Client: One phenylalanine seems to sit at the heart of this site, with three separate binder side chains leaning on it. What is the target, and what are the starting sequences?

Consultant: It is the molybdopterin synthase sulfur carrier subunit from Alphaproteobacteria, a small protein that supplies sulfur for making the molybdenum cofactor. The binder is a nanobody, numbered sequentially along the chain shown.

Target: MKVNFLYFSWIREILGKREETIDIPSSIKTVMQLLDWQRNRGNDYAIVFEKRRSEVRIAIDLQHVKNDTHLKNPKEIAFFPPVTGG

Starting nanobody: QVQLQESGGGLVQAGGSLRLSCAVSGSVFGIRNMDWYRQAPGKQRELVASLKRRESPEYADSVKGRFTITRDNAKNTVYLQMNSLKPEDTAVYYCHAVLWGDEGPGYTEDYWGQGTQVTVSS

Computed backbone of the complex, before any changes:
Amino acid sequence: MKVNFLYFSWIREILGKREETIDIPSSIKTVMQLLDWQRNRGNDYAIVFEKRRSEVRIAIDLQHVKNDTHLKNPKEIAFFPPVTGG
Amino acid sequence: QVQLQESGGGLVQAGGSLRLSCAVSGSVFGIRNMDWYRQAPGKQRELVASLKRRESPEYADSVKGRFTITRDNAKNTVYLQMNSLKPEDTAVYYCHAVLWGDEGPGYTEDYWGQGTQVTVSS
């Protein structure tokens, strides 16, 4: 399925891109599985999605989700740091 | 210092066409939506067309079927194709953008252009 990824803040800086459209395997059903798939895409992705995973928040179609959330034909998934104060 | 610059306005006879452009410049992280508004003399500013990211365009009833909003993501530019123009379309047309901040999708900021005059003569 084709999904658009958005990358914010230090995540964007490490990956060197603000967004990308990717065809992800249909076997990926949850946010956790997506994060595991992302870390295997290269060195920079491993830094973000493995080494610094606890600093990554996820929103699907602009709604913040938990890691056990099921992907239900998402159009857009944002990866961003925790937000403080406001 | 984000700036929106409209262009493409002018004088046109009824039944004619114009294409407005709005370029977003400056330190733009990302554009959540782009809209066109218009304001005729003595009237309130009204929404004409709205294009949210990854959604179908929305239009005011008065322009449906005549106006088309499109976006060039590579250029951070939005267009308004205006066909079958009527004298009542005469107004200053404003570009409006809602931009994401770099902190996350929950931080947004609104920006307005200076406006471009469209005059439709009968």
């Amino acid at each position: 399925m084709k999904v658009n990824f958005l990358y914010f803040s230090w995540i964007r800086e490490i990956l060197g891109k603000r967004e990308e459209t990717i065809d992800i395997p249909s076997s990926i059903k949850t946010v956790m599985q997506l994060l595991d798939w992302q870390r295997n895409r290269g060195n920079d992705y491993a830094i973000v999605f493995e080494k610094r995973r606890s600093e990554v928040r996820i929103a699907i179609d602009l709604q913040h989700v938990k890691n056990d959330t099921h992907l239900k034909n998402p159009k857009e998934i944002a990866f961003f740091p925790p937000v403080t104060g406001g | 210092q984000v700036q929106l610059q409209e262009s493409g306005g002018g004088l046109v006879q009824a039944g004619g066409s114009l294409r407005l452009s709005c370029a977003v410049s400056g330190s733009v992280f990302g554009i959540r939506n782009m809209d066109w508004y218009r304001q005729a003399p003595g009237k309130q500013r009204e929404l004409v067309a709205s294009l949210k990211r990854r959604e179908s365009p929305e239009y005011a009833d008065s322009v449906k079927g005549r106006f088309t909003i499109t976006r060039d993501n590579a250029k951070n530019t939005v267009y308004l194709q205006m066909n079958s123009l009527k004298p009542e379309d005469t107004a200053v047309y404003y570009c409006h953008a809602v931009l994401w901040g770099d902190e996350g999708p929950g931080y947004t900021e609104d920006y307005w252009g200076q406006g471009t005059q469209v005059t439709v003569s009968s």

Consultant: Structures and outcomes here are all computed, not measured, so every statement about binding is a prediction.

Client: How does the starting design hold that phenylalanine?

Consultant: In the model, the binder's F29 (CDR1), W100 and P105 (both CDR3) pack on the target's F8. Charges ring this greasy centre: the binder's D102 pairs with the target's R12, while the binder's R53 and R54 (CDR2) reach the target's E76, and R53 also reaches E19. The backbones of V28 and F29 bond to the target's R18. Each candidate below is the parent, meaning the best design so far, plus the mutations named.

Client: Take R53K with G101I. What do the old residues do?

Consultant: R53 forms salt bridges with the target's E19 and E76; G101, in CDR3, only grazes F8. The candidate scores below the parent, which stays. The model gives no dependable placement for the new side chains. Lysine keeps the positive charge, so charge loss cannot be the explanation, and the bulkier isoleucine may be as much to blame as the lysine.

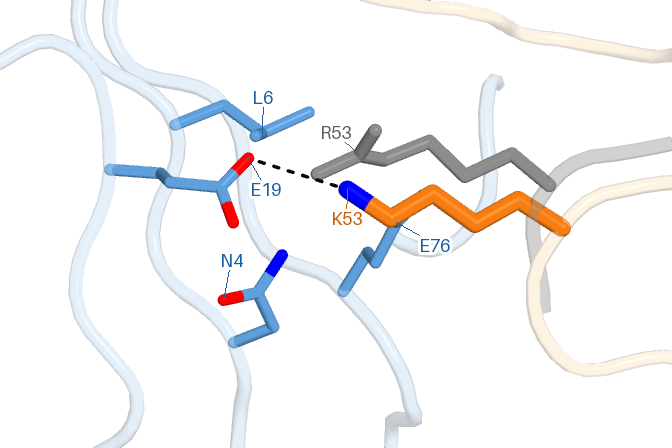
R53K beside the target's N4, L6, E19 and E76, with the old side chain gray, the new one orange and the target's residues blue. Dashes in these pictures mark polar contacts in a single prediction; a bond that most other predictions lack is treated as absent in the text.

Client: Next, F29L with D102E.

Consultant: F29 packs on the target's F8, R12 and R18. D102 has a salt bridge with R12 and hydrogen bonds to S9, though it also sits near the like-charged E13. This pair is predicted to impair binding, so the parent stands. No reliable new contacts can be read. Leucine lacks an aromatic ring and glutamate is longer than aspartate; either change could plausibly upset the fit, and the pair cannot be separated.

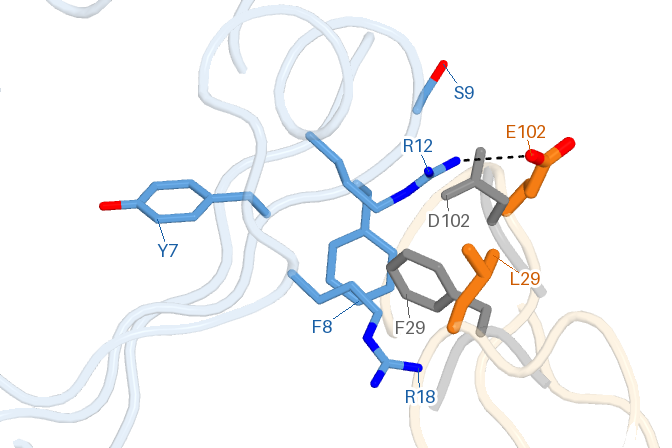
F29L and D102E near the target's Y7, F8, S9, R12 and R18.

Client: And G30L, alone, in CDR1?

Consultant: G30 has no steady contact with the target. The candidate scores level with the parent, which is kept. L30 only brushes L6, R18 and E19, while R54 loses its salt bridge with E76 and Y107 its packing on V83. Small gains and losses may roughly cancel.

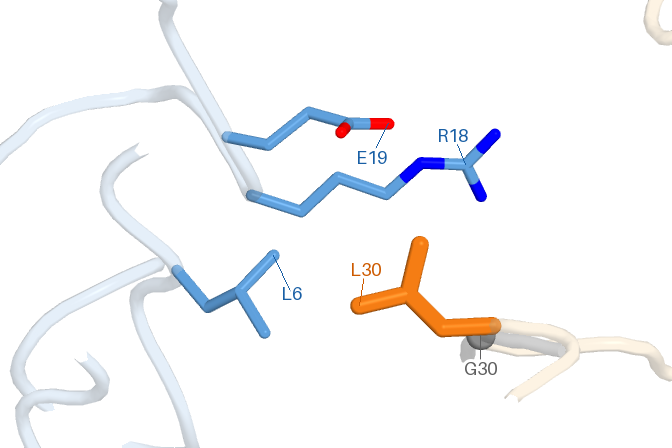
G30L near the target's L6, R18 and E19.

Client: What about three together: R32Y, R53L and E103R?

Consultant: R32 (CDR1) lightly touches the target's L62, R53 holds E19 and E76, and E103 (CDR3) skims F8, F80 and P81. This candidate is less likely to bind, by the model, and is dropped. Its pose is too uncertain to supply new contacts. R53L removes a charge that faces two acids, a likely part of the loss, but the other two mutations may share it.

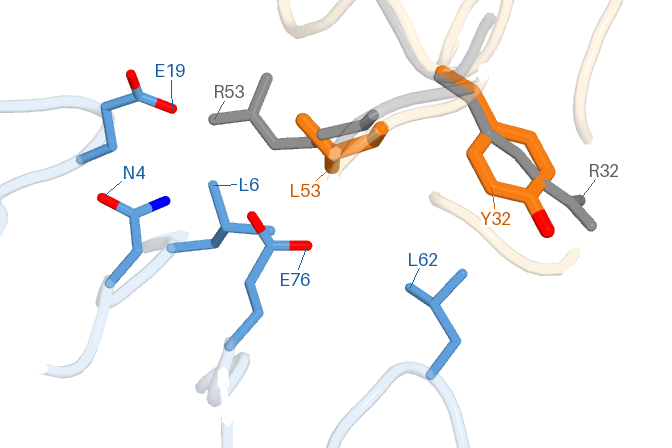
R53L and R32Y, laid onto the parent's pose, near the target's N4, L6, E19, L62 and E76.

Client: N33R puts a positive charge into CDR1. Does N33 touch anything?

Consultant: Nothing steadily. The predicted effect is neutral, and the parent remains. R33 makes no steady contact either, which fits the lack of change.

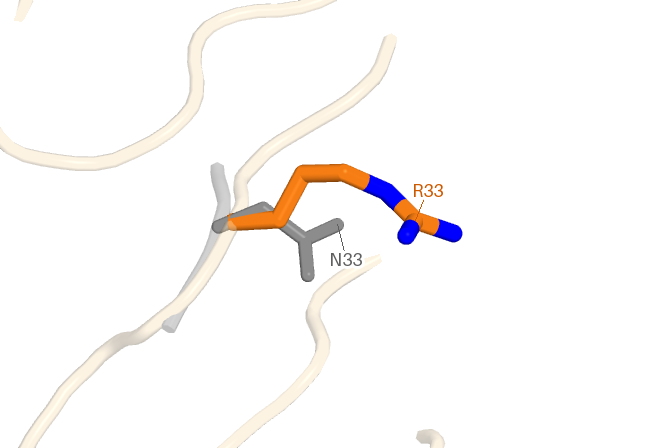
N33R, with no target residue close enough to be drawn.

Client: Now F29L, D102E and P105F in one candidate.

Consultant: The first two replace the contacts with F8, R12, R18 and S9 already described; P105 packs on the target's F8 and F80. The trio is expected to be a weaker binder than the parent, which holds its place. Again the model offers no trustworthy contacts for the new residues. Phenylalanine is greasy but much larger than proline, so the added bulk may not fit; no single mutation can be blamed.

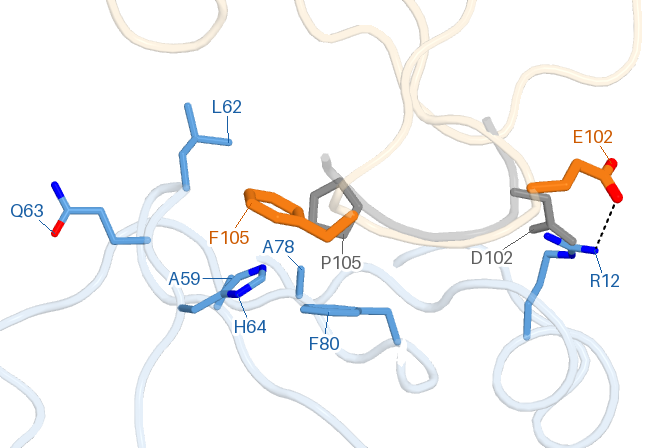
P105F and D102E near the target's R12, A59, L62, Q63, H64, A78 and F80.

Client: R53Y, then, with nothing else altered.

Consultant: That tests R53 and its salt bridges to E19 and E76 directly. The model predicts a loss, and the parent stays. Y53 has no confidently placed contacts, but tyrosine carries no positive charge to answer the two acids, which is the likely reason.

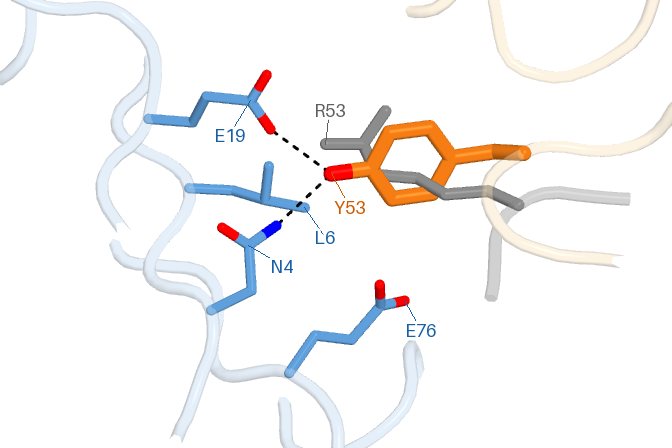
R53Y near the target's N4, L6, E19 and E76.

Client: W100V, E103M and P105M?

Consultant: W100 packs on the target's L6, F8 and L62, P105 on F8 and F80, and E103 grazes F8, F80 and P81. The candidate scores below the parent and is not carried forward. Where the new side chains would settle is unclear. Valine is far smaller than tryptophan and probably covers less of the greasy patch, though the two methionines could also contribute.

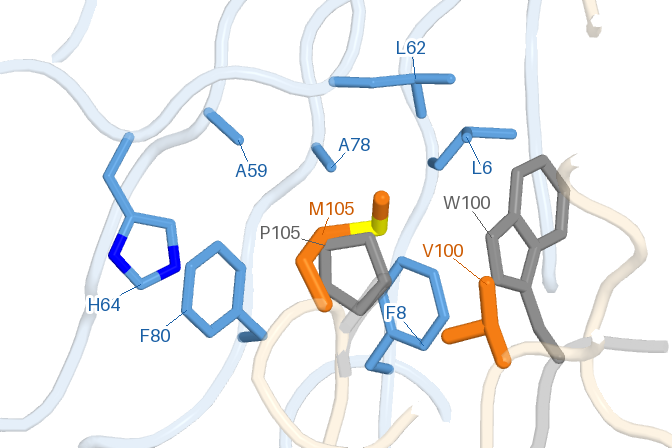
P105M and W100V near the target's L6, F8, A59, L62, H64, A78 and F80.

Client: F29W keeps an aromatic ring. It comes with G104P.

Consultant: F29 packs on F8, R12 and R18, and its backbone bonds to R18; G104 (CDR3) lightly touches F8 and F80. Together the mutations are predicted to impair binding, and the parent is retained. The new contacts cannot be read with confidence. Tryptophan may be too large for the space phenylalanine fills, and proline may stiffen the loop; the prediction does not say which matters.

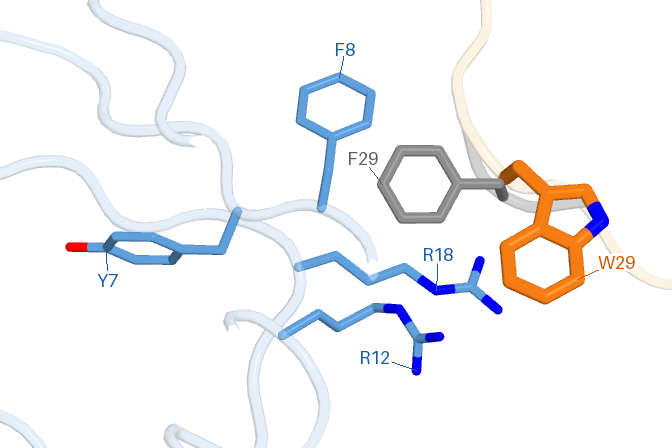
F29W, laid onto the parent's pose, near the target's Y7, F8, R12 and R18.

Client: How does W100R with P105F fare?

Consultant: Both old residues pack on F8, W100 also covering L6 and L62, and P105 also covering F80. A loss is predicted, so the parent does not change. No firm pose emerges for the new pair. A charged arginine is a poor match for a greasy patch, which may explain much of it, but P105F is not cleared.

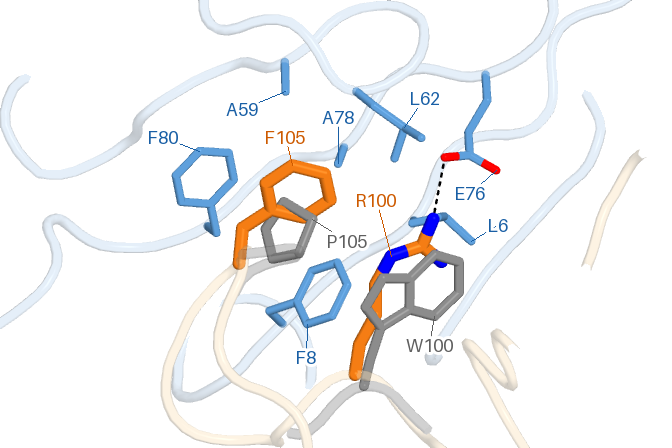
P105F and W100R near the target's L6, F8, A59, L62, E76, A78 and F80.

Client: D102F with G104L, trading a charge and a glycine for greasy side chains?

Consultant: D102 pairs with R12 and bonds to S9; G104 has only its light touch on F8 and F80. The candidate is less likely to bind than the parent, by the model, and goes no further. The variant's contacts are not resolved. Phenylalanine cannot form the salt bridge to R12, a likely cost, although leucine's bulk at 104 may add to it.

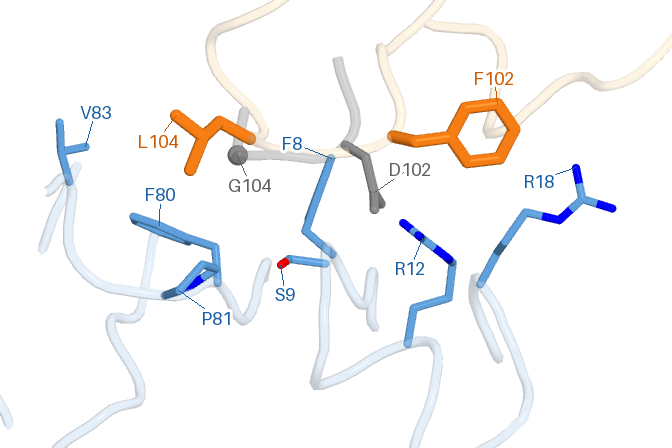
D102F and G104L near the target's F8, S9, R12, R18, F80, P81 and V83.

Client: E55G, in CDR2?

Consultant: E55 has no steady contact with the target. Predicted binding is about the same, and the parent is kept. G55 touches nothing steadily either, so little change is unsurprising.

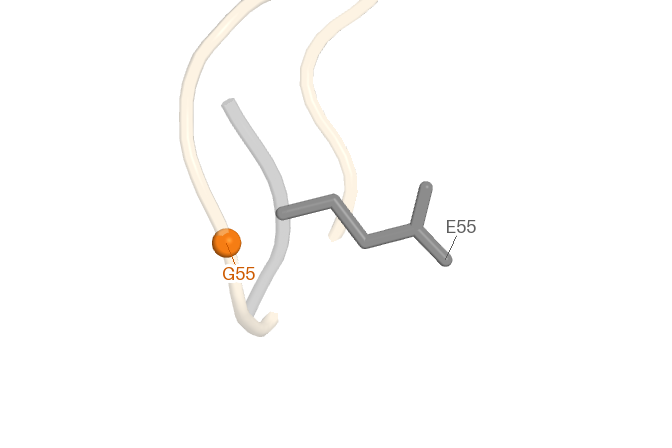
E55G, with no target residue close enough to be drawn.

Client: R32W, R53N and G104I together.

Consultant: R32 lightly touches L62, R53 bridges to E19 and E76, and G104 grazes F8 and F80. The prediction is a weaker binder, and the parent stands. The model does not place the new side chains reliably. Asparagine is polar but uncharged, so the lost salt bridges probably hurt, with an unknown share from the two bulkier residues.

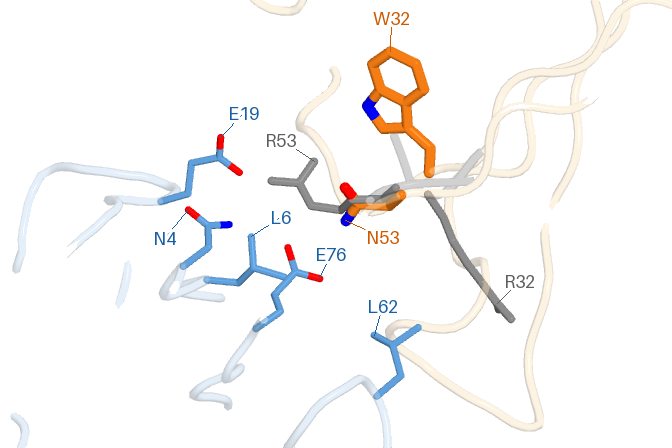
R53N and R32W, laid onto the parent's pose, near the target's N4, L6, E19, L62 and E76.

Client: R54H, G101T and G106D?

Consultant: R54 bonds to and packs on N4 and has a salt bridge with E76. G101 grazes F8, and G106 (CDR3) has no steady contact. This candidate scores above the parent and replaces it. H54 now packs on K75 and E76 and hydrogen-bonds to E76, while its backbone bonds to K75. D106 hydrogen-bonds to H64, and T101 still only grazes F8. R53 loses its salt bridge with E19. The new polar contacts may outweigh that loss, but the three mutations cannot be ranked.

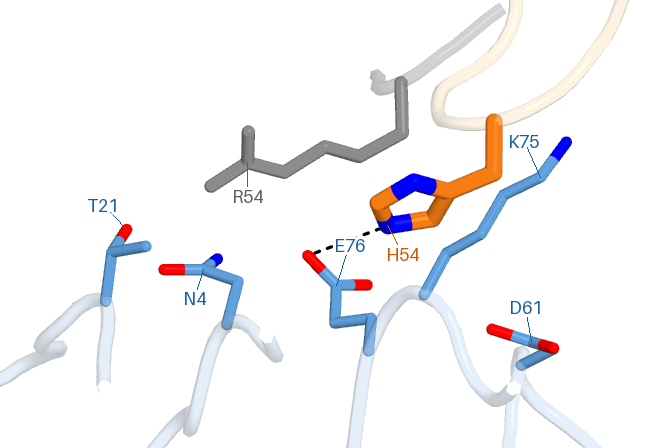
R54H near the target's N4, T21, D61, K75 and E76.

Client: With H54, T101 and D106 in the parent, what does G30L do?

Consultant: G30 still has no steady contact. This time the mutation is predicted to improve binding, and L30 joins the parent. It packs on R18 and E19, and R53 regains its salt bridge with E19. The same mutation made no difference in the starting design, so its value appears to depend on the surroundings; here the added side chain gives real coverage.

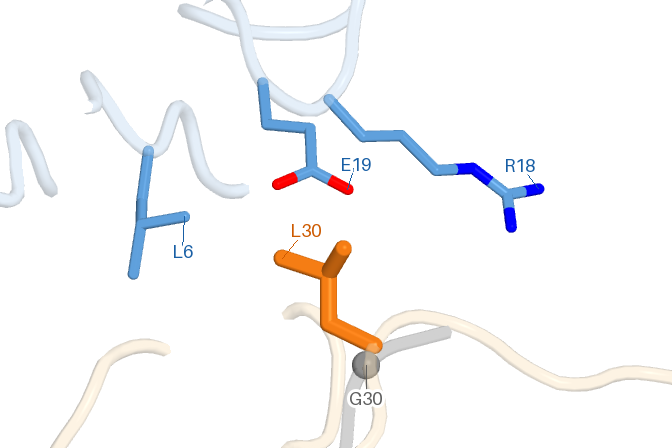
G30L, in the updated parent, near the target's L6, R18 and E19.

Client: G104Y, on its own?

Consultant: G104 barely reaches F8 and F80. The model predicts a loss, so G104 remains. Yet Y104 packs on H64, F80 and V83, and R53 gains a hydrogen bond to N4. The contacts do not explain the result; one possibility is that so large a side chain strains the loop.

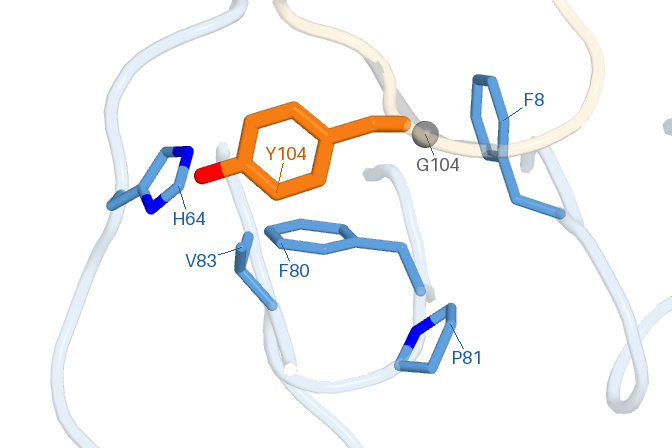
G104Y near the target's F8, H64, F80, P81 and V83.

Client: N33R and E55G, now combined?

Consultant: Neither old residue touches the target steadily. The pair is more likely to bind than the parent, by the model, and both mutations are carried forward. R33 and G55 make no steady contacts themselves, but R53 gains a hydrogen bond to N4. That may help, though it hardly explains the gain, especially as each mutation alone was neutral in the starting design.

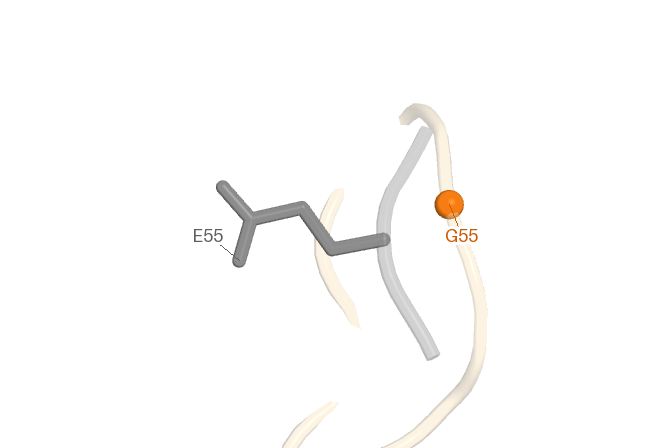
E55G, in the updated parent, with no target residue close enough to be drawn.

Client: H54A with W100L?

Consultant: H54 packs on K75 and E76 and bonds to E76; W100 covers L6, F8 and L62. The candidate is expected to be a weaker binder, and the parent stays. A54 packs only on E76, and L100 only on F8. R32 and D106 gain packing on L62 and H64, but L30 loses E19 and R53 loses its bond to N4. Two smaller side chains probably leave too little contact, with the blame unassigned.

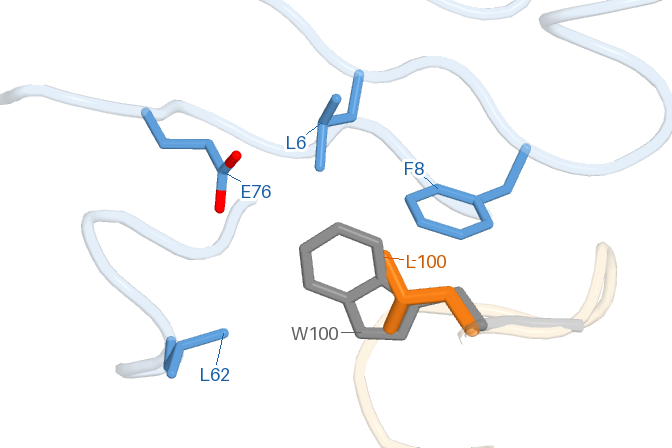
W100L near the target's L6, F8, L62 and E76.

Client: And F29L, D102N and G104N?

Consultant: F29 packs on F8, R12 and R18; D102 bonds to S9 and both pairs with and packs on R12; G104 grazes F8 and F80. Here the predicted loss is large, and the parent stands. No dependable contacts replace the old ones. Asparagine lacks the negative charge that answers R12, and leucine lacks the ring, so both may contribute, as may the change at 104.

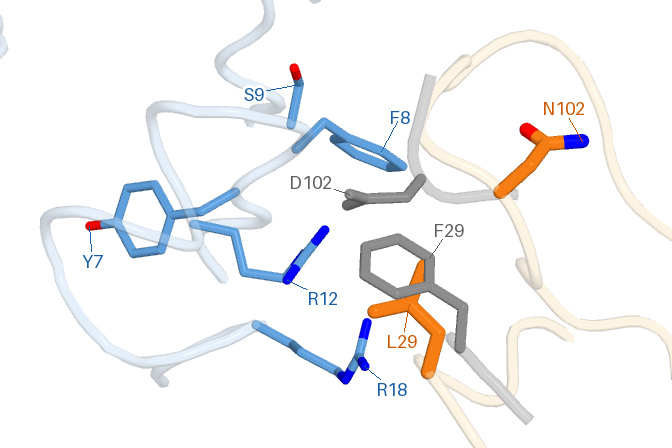
F29L and D102N near the target's Y7, F8, S9, R12 and R18.

Client: Which design is the overall best?

Consultant: The parent that gained N33R and E55G. It carries G30L, N33R, R54H, E55G, G101T and G106D, and is predicted to be a far stronger binder than the starting design, with moderate confidence in its interface.

Final nanobody: QVQLQESGGGLVQAGGSLRLSCAVSGSVFLIRRMDWYRQAPGKQRELVASLKRHGSPEYADSVKGRFTITRDNAKNTVYLQMNSLKPEDTAVYYCHAVLWTDEGPDYTEDYWGQGTQVTVSS

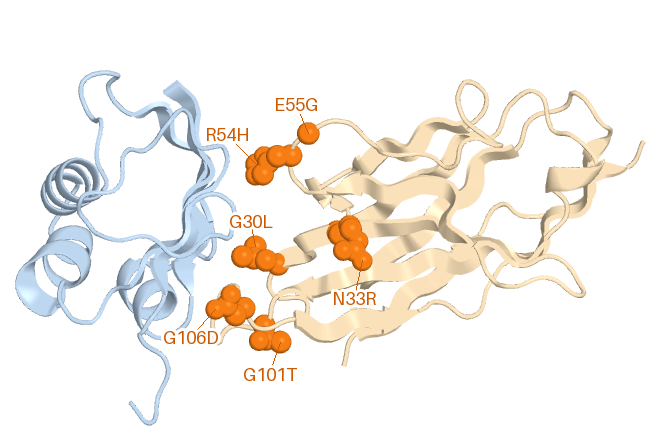
The whole final complex, with the target pale blue, the binder pale orange and the changed side chains as orange spheres.

Client: So what does this target want from a binder?

Consultant: The predictions favor a greasy centre with charges around it. Around the target's F8, they favor keeping F29, W100 and P105. Every candidate that alters one of these scores lower, but always alongside other mutations, so their individual weight is uncertain.

At 53, the clearest need is arginine, facing E19 and E76. Tyrosine fails there on its own, and lysine, leucine and asparagine fail in company, so positive charge alone may not be enough. At 102, aspartate suits R12 and S9; glutamate, phenylalanine and asparagine all appear in losing candidates, though never alone.

At 104, glycine is the safer choice: tyrosine alone is predicted to hurt despite its extra contacts, and the other replacements tried sit in losing combinations. Small polar or acidic additions look more promising at the edge, where H54 meets K75 and E76 and D106 meets H64, though they arrived together with T101. Leucine at 30 can cover R18 and E19, but its benefit depends on the rest of the design.

Finally, positions 33 and 55 show that residues without target contacts can still matter in combination. What to avoid, on these predictions, is uncharged residues at 53, bulk at 104, and trading away the aromatic and acidic anchors of the centre.